The target was a copper(I)-binding protein from Propionibacteriales, possibly just one domain of it: MLSSRIGRGLAAGLVAVTLPVLAGCSSSGTQVAYTPSDGVWTNHGNLRLRNVVAVAPREGEATLVGTIFNNGSGADALTGVRVPGGQAKVGSGTVPLPARGVAVLGDTTSLGTAVPTTLTGAGLKPGLAVPVTFRFQRAGTVRLDILVVPRRGIWATVPPPGGGPKPRLPSKPLPG

The starting design was a 63-residue minibinder: MKKSTITLPDGRELRVISEMRYPDGSYKAIAVDEKGNVPMYVFSADDKLLKIYDDNNNLVEEY

Predicted starting complex, target first:
Amino acid sequence: MLSSRIGRGLAAGLVAVTLPVLAGCSSSGTQVAYTPSDGVWTNHGNLRLRNVVAVAPREGEATLVGTIFNNGSGADALTGVRVPGGQAKVGSGTVPLPARGVAVLGDTTSLGTAVPTTLTGAGLKPGLAVPVTFRFQRAGTVRLDILVVPRRGIWATVPPPGGGPKPRLPSKPLPG
Amino acid sequence: MKKSTITLPDGRELRVISEMRYPDGSYKAIAVDEKGNVPMYVFSADDKLLKIYDDNNNLVEEY
């Protein structure tokens, strides 16, 4: 029996990278295509945008959720968000990104207090993807097709646009 | 202290910069490794490391 678990195989590890990728796997650098519910991610310069999703409690409005990590040695800032045919409000309009800092959007977690977010627009319908443009002071612009998801399941605790009560969390945070 | 880290089987503690938790208790943690890369680590509900994806979302380890 071939042990695929020992996938350090410089010589024999190729089998450990099995890509049971079903047809339609995204090649854009998102997670394996098995769950779009994990949000979208991209690398843009030194920035890492991770788990970005629009959580809609109903059609036409959503909370923009995700994290932005500045892996660079210099500060940056998120200076704008654009939704075609709609509006976006993120914090006071500028979100600082210190060197090695994390900005947490939309939903407070163990990683930090969330910057409040509100997206509005007719394209914000659960099940669709909406192109969203992020502007950074130093890194420039990046465009992502962000999945719009209902405020259910793993997103049931996400505050609605404009903020709302966060359900009580388990007493133990995520590991680490 | 609002610090979030994961501990790998070899004892390294890595800073988490993004995370996703599922109803069954399993979770994904995106963390900064010692080289400055930002891999994604997939854990079972009982904190066993199952998979590692690199910064470009390629599966590089499976346990």
């Amino acid at each position: 029996m071939l042990s695929s678990r020992i996938g350090r195989g410089l010589a024999a590890g190729l089998v450990a990278v099995t890509l049971p990728v079903l047809a339609g796997c995204s090649s854009s650098g998102t997670q394996v295509a098995y769950t779009p519910s994990d949000g979208v991610w991209t690398n843009h310069g030194n920035l890492r945008l991770r788990n970005v999703v629009a959580v809609a409690p109903r059609e036409g409005e959503a909370t923009l959720v995700g994290t932005i990590f500045n892996n660079g040695s210099g500060a940056d800032a998120l200076t704008g968000v654009r939704v075609p045919g709609g509006q976006a409000k993120v914090g006071s309009g500028t979100v600082p990104l210190p060197a090695r800092g994390v900005a947490v959007l939309g939903d407070t977690t163990s990683l930090g207090t969330a910057v409040p977010t509100t997206l509005t627009g007719a394209g914000l319908k659960p099940g669709l993807a909406v192109p969203v443009t992020f502007r950074f002071q130093r890194a420039g612009t990046v465009r992502l097709d962000i999945l719009v998801v209902p405020r259910r399941g793993i997103w049931a605790t996400v505050p609605p646009p404009g903020g709302g009560p966060k359900p009580r969390l388990p007493s133990k945070p995520l590991p680490g | 202290m609002k610090k979030s880290t994961i501990t790998l089987p070899d004892g390294r503690e890595l800073r988490v910069i993004s995370e996703m938790r599922y109803p069954d208790g399993s979770y994904k943690a995106i963390a900064v490794d010692e080289k400055g890369n930002v891999p994604m680590y997939v854990f079972s509900a009982d904190d066993k490391l199952l998979k590692i994806y690199d910064d470009n979302n390629n599966l590089v380890e499976e346990y």

The site combined a stretch of the target's beta strands, bearing R48, R50, T67 and F69, with loops carrying D38, W41, L111 and L174. It offered a mix of charged, polar and greasy surfaces, which the binder met mainly with its second and third strands and nearby loops.

None of these binders was made or tested, so every structure and outcome here is a prediction. Each mutant was built on the best design so far, the working design, and replaced it only if it came out ahead.

The first mutant was L59N, at a binder loop leucine that had no lasting contact with the target. Its predicted interface was worse than the working design's, and it could not be placed on the target with confidence. The contacts did not explain this, though the leucine may have helped hold the binder's own shape.

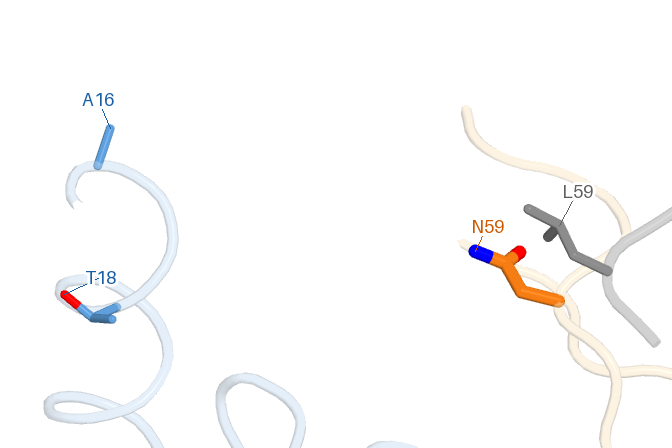
L59N and target residues A16 and T18, with the old side chain in gray, the new one in orange and the target's residues in blue. Dashes in these pictures mark polar contacts in a single prediction; the description keeps to bonds found in a majority of the models.

E19Y changed a glutamate on the binder's second strand that hydrogen-bonded to the target's S110 and lay against its L174. With this edit, binding was predicted to weaken sharply, and no reliable pose emerged. A bulky, rigid ring may have been hard to fit between those target loops.

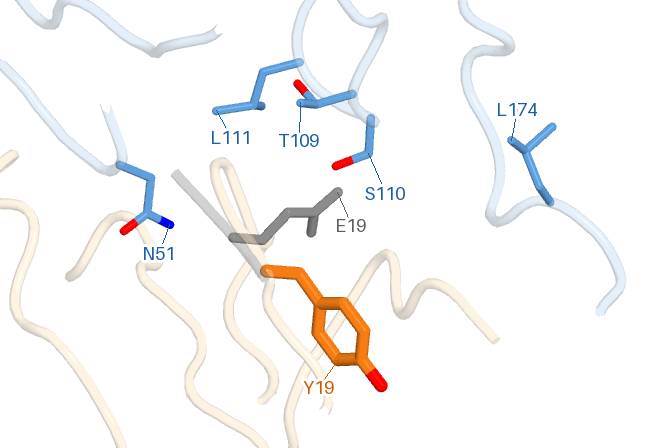
E19Y with target residues N51, T109, S110, L111 and L174.

D55R replaced a loop aspartate that formed salt bridges with the target's R48 and R50, and a backbone hydrogen bond with its N43. We expected far weaker binding from this mutant, whose position on the target was uncertain. Reversing the charge would remove the salt bridges and set one arginine against others, a likely source of repulsion.

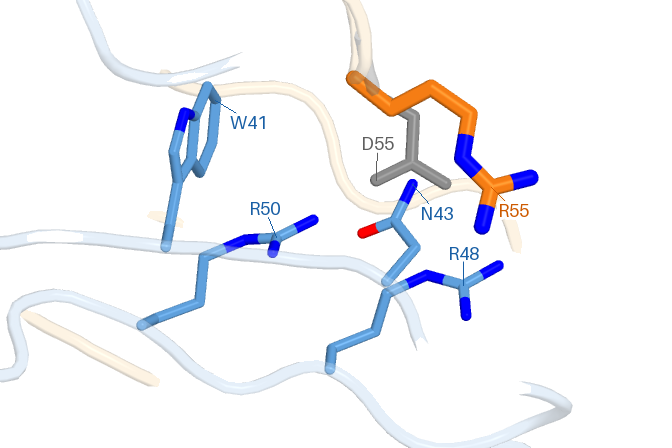
D55R, overlaid on the earlier pose, with target residues W41, N43, R48 and R50.

I30R fell on the third strand, where the isoleucine rested against the target's W41 and R50. The mutant looked like a much worse binder in the model, with no dependable pose. It probably traded useful hydrophobic packing for a positive charge right beside the target's R50.

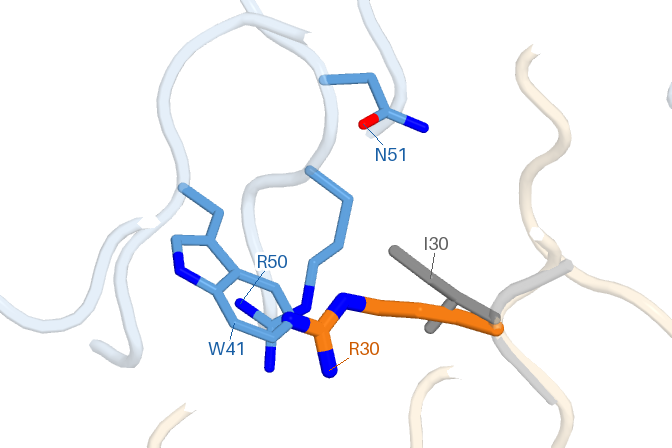
I30R, overlaid on the earlier pose, with target residues W41, R50 and N51.

L59G returned to the loop leucine with no steady hold on the target. Under this edit, the interaction was predicted to be less favorable, and the pose was again uncertain. Asparagine and glycine both give up leucine's greasy side chain, which fit a structural role within the binder without proving one.

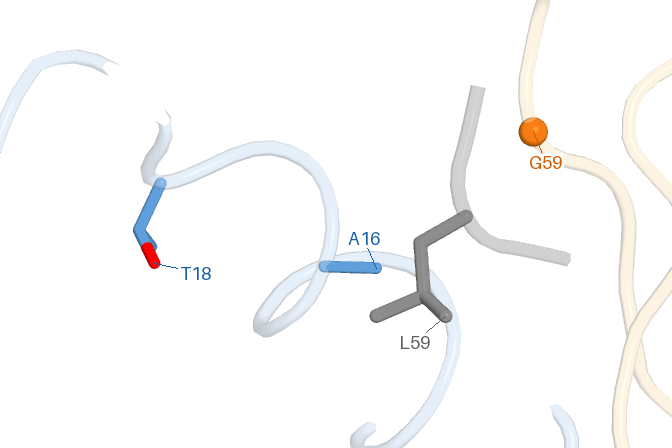
L59G with target residues A16 and T18.

I6M altered a first-strand isoleucine that made no consistent contact with the target. The predicted interface improved, and this mutant became the working design. The methionine packed against the target's L174 and P175, and the binder shifted. Its T7 gained a backbone-to-backbone hydrogen bond with P175 and its F43 settled against the same proline, while its I17 lost a backbone hydrogen bond to the target's T67. Methionine's longer, flexible chain seemed to reach a hydrophobic patch that isoleucine could not.

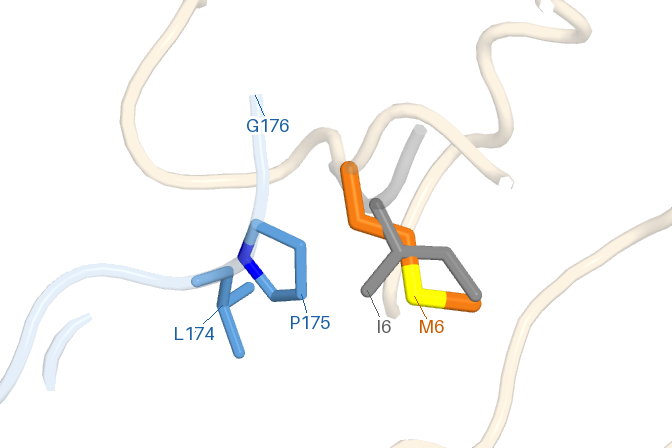
I6M with target residues L174, P175 and G176.

The next mutant combined T7N, E19L, A45Q and D54V. The binder's T7 and A45 had made backbone hydrogen bonds to the target's P175 and K172, respectively, while E19 bonded to S110 and D54 grazed W41. Together, the edits were predicted to weaken binding greatly, and they left no trustworthy pose. Backbone bonds can survive a change of side chain, so the old contacts did not point to a culprit.

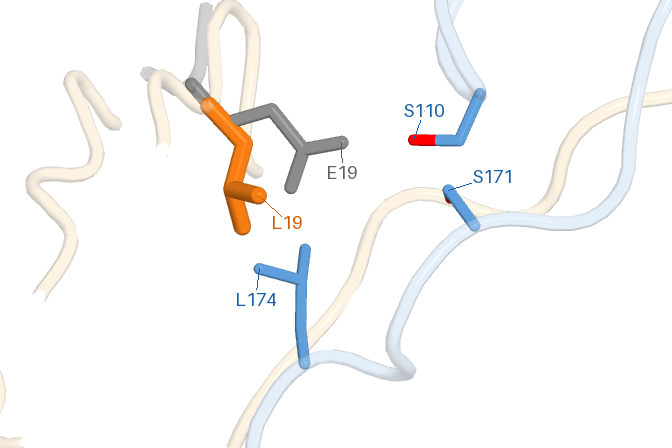
E19L, overlaid on the earlier pose, with target residues S110, S171 and L174.

M20T shortened a second-strand methionine that lay against the target's D38, N51 and W155. We expected stronger binding from this mutant, and it took over as the working design. The threonine both touched and hydrogen-bonded to D38. Elsewhere, the binder's K28, V38 and D55 gained hydrogen bonds involving backbone atoms, although its S18 lost one to the target's N51. A small hydroxyl-bearing side chain probably suited this polar patch better than a long greasy one, and threonine also sits comfortably in strands.

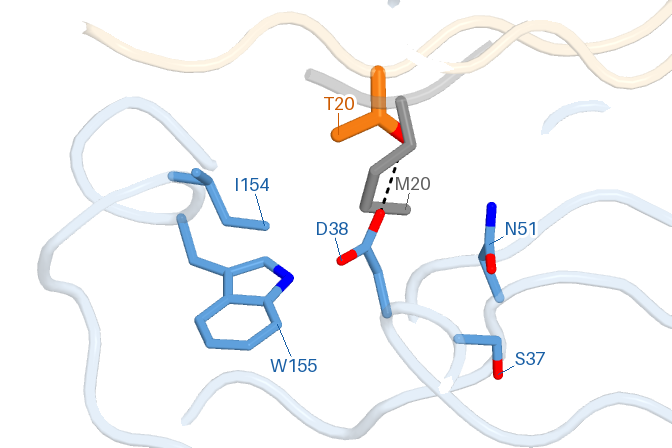
M20T with target residues S37, D38, N51, I154 and W155.

E19I, I30F, G36A and V42I came together. The binder's E19 had bonded to the target's S110 and touched L111, I30 had packed against W41 and R50, and G36 had made a backbone hydrogen bond to N71. V42 had no regular contact. The mutant looked like a better binder in the model and became the working design, with all of these edits carried forward.

In a shifted pose, I19 kept the L111 contact without the hydrogen bond, F30 spread across W41, R50 and N51, and A36 kept its backbone bond while reaching the target's R100. I42 still made no steady contact, and the binder's T20 switched its hydrogen bond from the target's D38 to N51. Fuller nonpolar packing was a plausible reason for the gain, but no single edit could be credited.

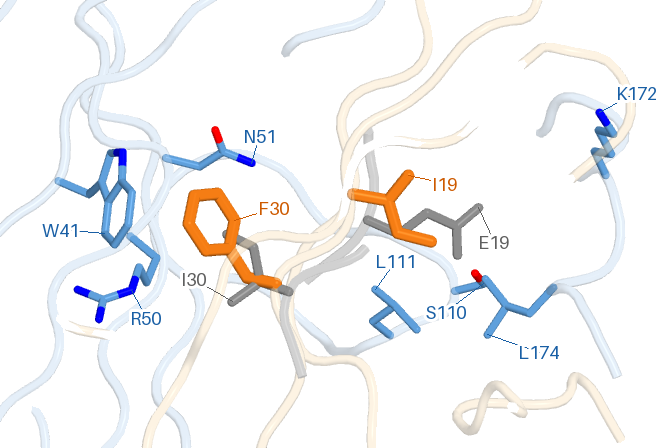
I30F and E19I with target residues W41, R50, N51, S110, L111, K172 and L174.

Y53V replaced a fifth-strand tyrosine that leaned on the target's W41. Under this edit, the interaction was predicted to be less favorable. Valine still touched W41, but the binder's M40 no longer did, D55 lost its backbone bond to the target's R50, and N56 lost its hydrogen bond to the target's N43. The large ring may have been supporting its neighbors as well as making its own contact.

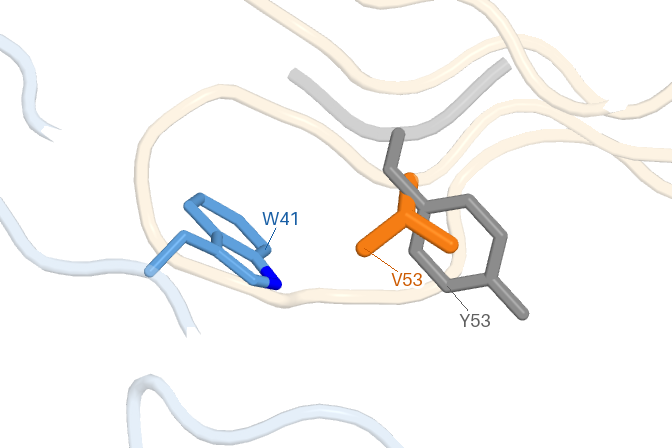
Y53V with target residue W41.

Another mutant carried R15Q, A36V, V38Q and N57M. The binder's R15 had only brushed the target's F69, R100 and V102, and A36 had engaged N71 and R100. V38 had packed against R48, R50 and F69, with a backbone bond to R50, and N57 had touched W41. The predicted interface was far worse than the working design's, and the binder sat in a different pose.

Q15 now met the target's S110 and L111, V36 made a backbone bond to R100, Q38 bonded to N71 but left R50, and M57 stayed on W41. New hydrogen bonds were evidently no guarantee of improvement. Losing the snug valine at binder position 38 may have mattered, though the edits could not be separated.

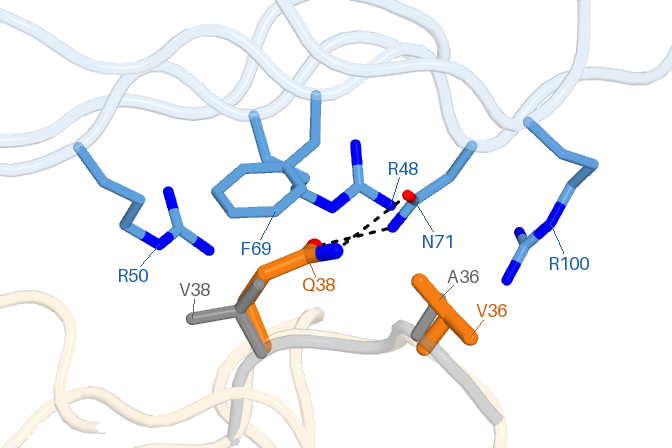
V38Q and A36V, with the old binder overlaid on the new pose, among target residues R48, R50, F69, N71 and R100.

T5S, R21F, V32K and N56S were tried as a set. The binder's T5 had skimmed the target's L174 and P175, R21 had lain along K172 and bonded to its backbone, V32 had packed against F69, and N56 had bonded to N43. With these edits, binding was predicted to fall steeply, and no clear pose was found. A charged lysine against F69 and the loss of arginine's hydrogen bond were both plausible causes.

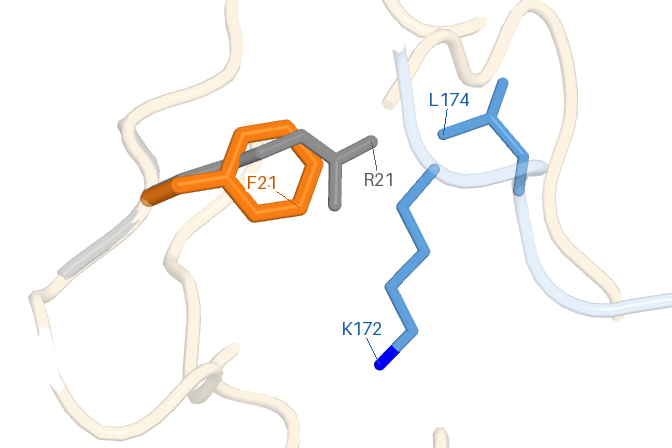
R21F, overlaid on the earlier pose, with target residues K172 and L174.

Y63R changed the binder's C-terminal residue, which had no persistent contact with the target. We expected binding on par with the working design's, so the edit was not kept. The arginine also stayed clear of the target, probably leaving its charge too far away to matter.

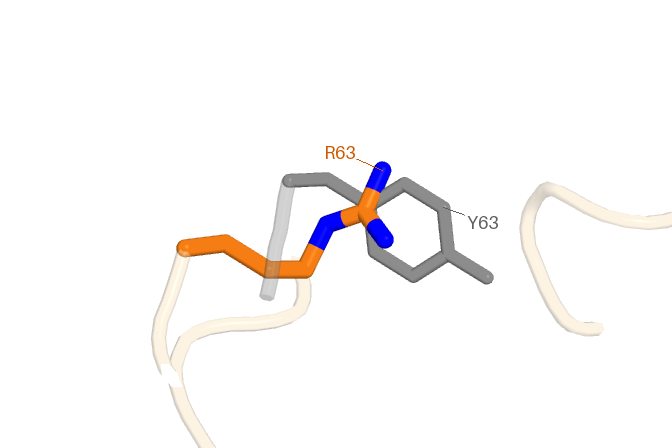
Y63R, with no target residue close enough to draw.

K3D, I17V, R21Y and P23A made up the next mutant. The binder's K3 had lightly touched the target's L174 and G176, I17 had covered T67, F69 and V102, R21 had held K172, and P23 had rested on I154. It looked like a far worse binder in the model. D3 lost contact, V17 reached only V102, Y21 touched K172 without the hydrogen bond, and A23 hardly reached I154. The binder's Y53 also came away from the target's W41. The interface seemed to have thinned in several places at once.

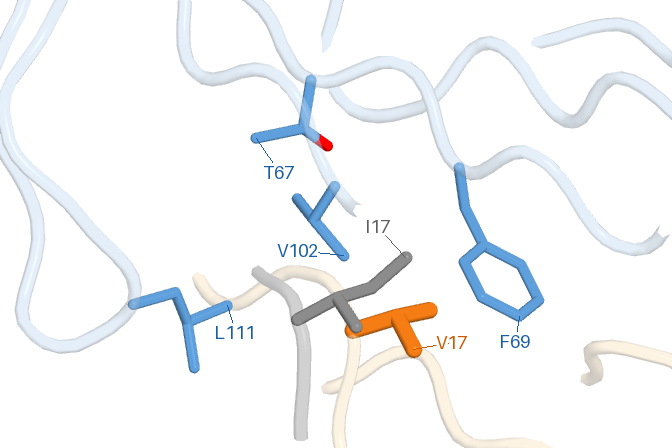
I17V with target residues T67, F69, V102 and L111.

D55T revisited the aspartate, which still paired with the target's R48 and R50 and now hydrogen-bonded to both N43 and R50. Under this edit, the interaction was predicted to be strongly disfavored, and the pose could not be pinned down. Since neutral threonine fared badly just as arginine had, the carboxylate itself appeared to be important.

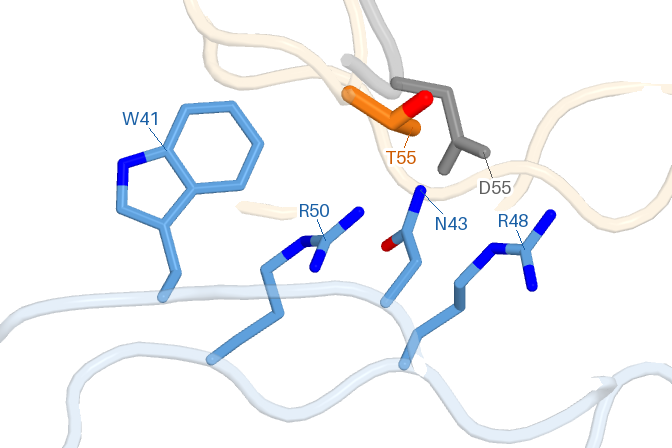
D55T, overlaid on the earlier pose, with target residues W41, N43, R48 and R50.

T20M, F30I and A36G restored starting residues and were joined by K28Y. The binder's T20 and K28 had both hydrogen-bonded to the target's N51, and K28 had also formed a salt bridge with D38. F30 had covered W41, R50 and N51, and A36 had engaged N71 and R100. The predicted interface was much worse than the working design's.

As the pose shifted, M20 only grazed the target's I154, I30 kept just R50, and G36 lost R100. Y28 bonded to N51 and touched P36 but could not supply the salt bridge, and the binder's Y22 also lost its hydrogen bond to D38. Weaker polar pairing and thinner packing probably both contributed.

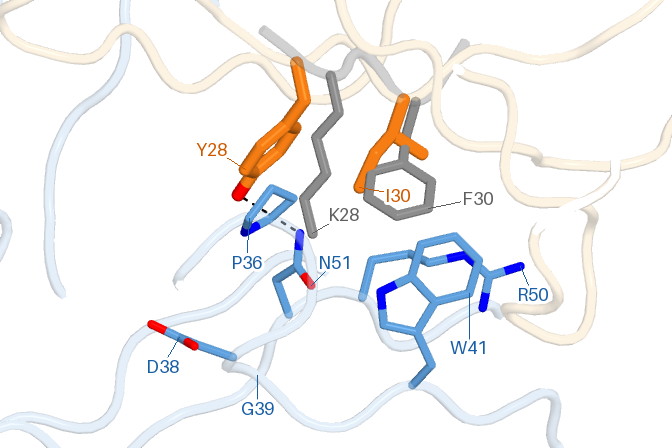
K28Y and F30I with target residues P36, D38, G39, W41, R50 and N51.

The best design overall carried I6M, E19I, M20T, I30F, G36A and V42I. It had a confidently modelled interface and was predicted to bind far better than the starting design: MKKSTMTLPDGRELRVISITRYPDGSYKAFAVDEKANVPMYIFSADDKLLKIYDDNNNLVEEY

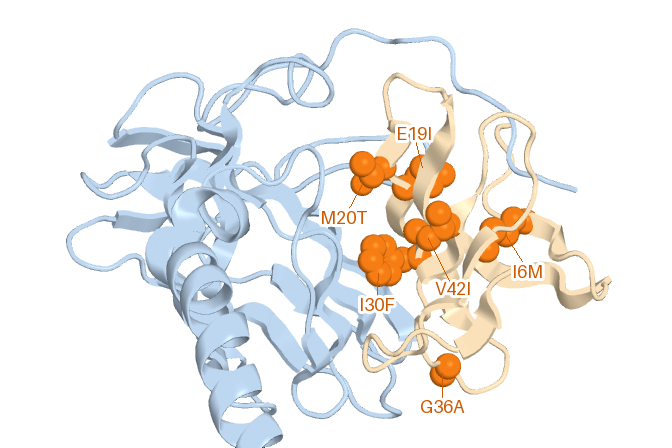
The whole final complex, with the target in pale blue, the binder in pale orange and side chains that differ from the start as orange spheres.

For this target, the predictions favored an aspartate at binder position 55 facing the target's R48 and R50, a methionine at 6 reaching P175, a small polar threonine at 20 near D38 and N51, and a tyrosine at 53 against W41. Each was supported by single edits. Grouped edits gave softer support for phenylalanine at binder position 30, compact hydrophobic residues at 17, 19, 32, 36 and 38, arginine at 21 for the target's K172 backbone, and lysine at 28 for its D38. The predictions argued against losing the negative charge at 55, putting arginine at 30 or tyrosine at 19, and replacing the leucine at 59 with asparagine or glycine, even though it had no steady contact with the target.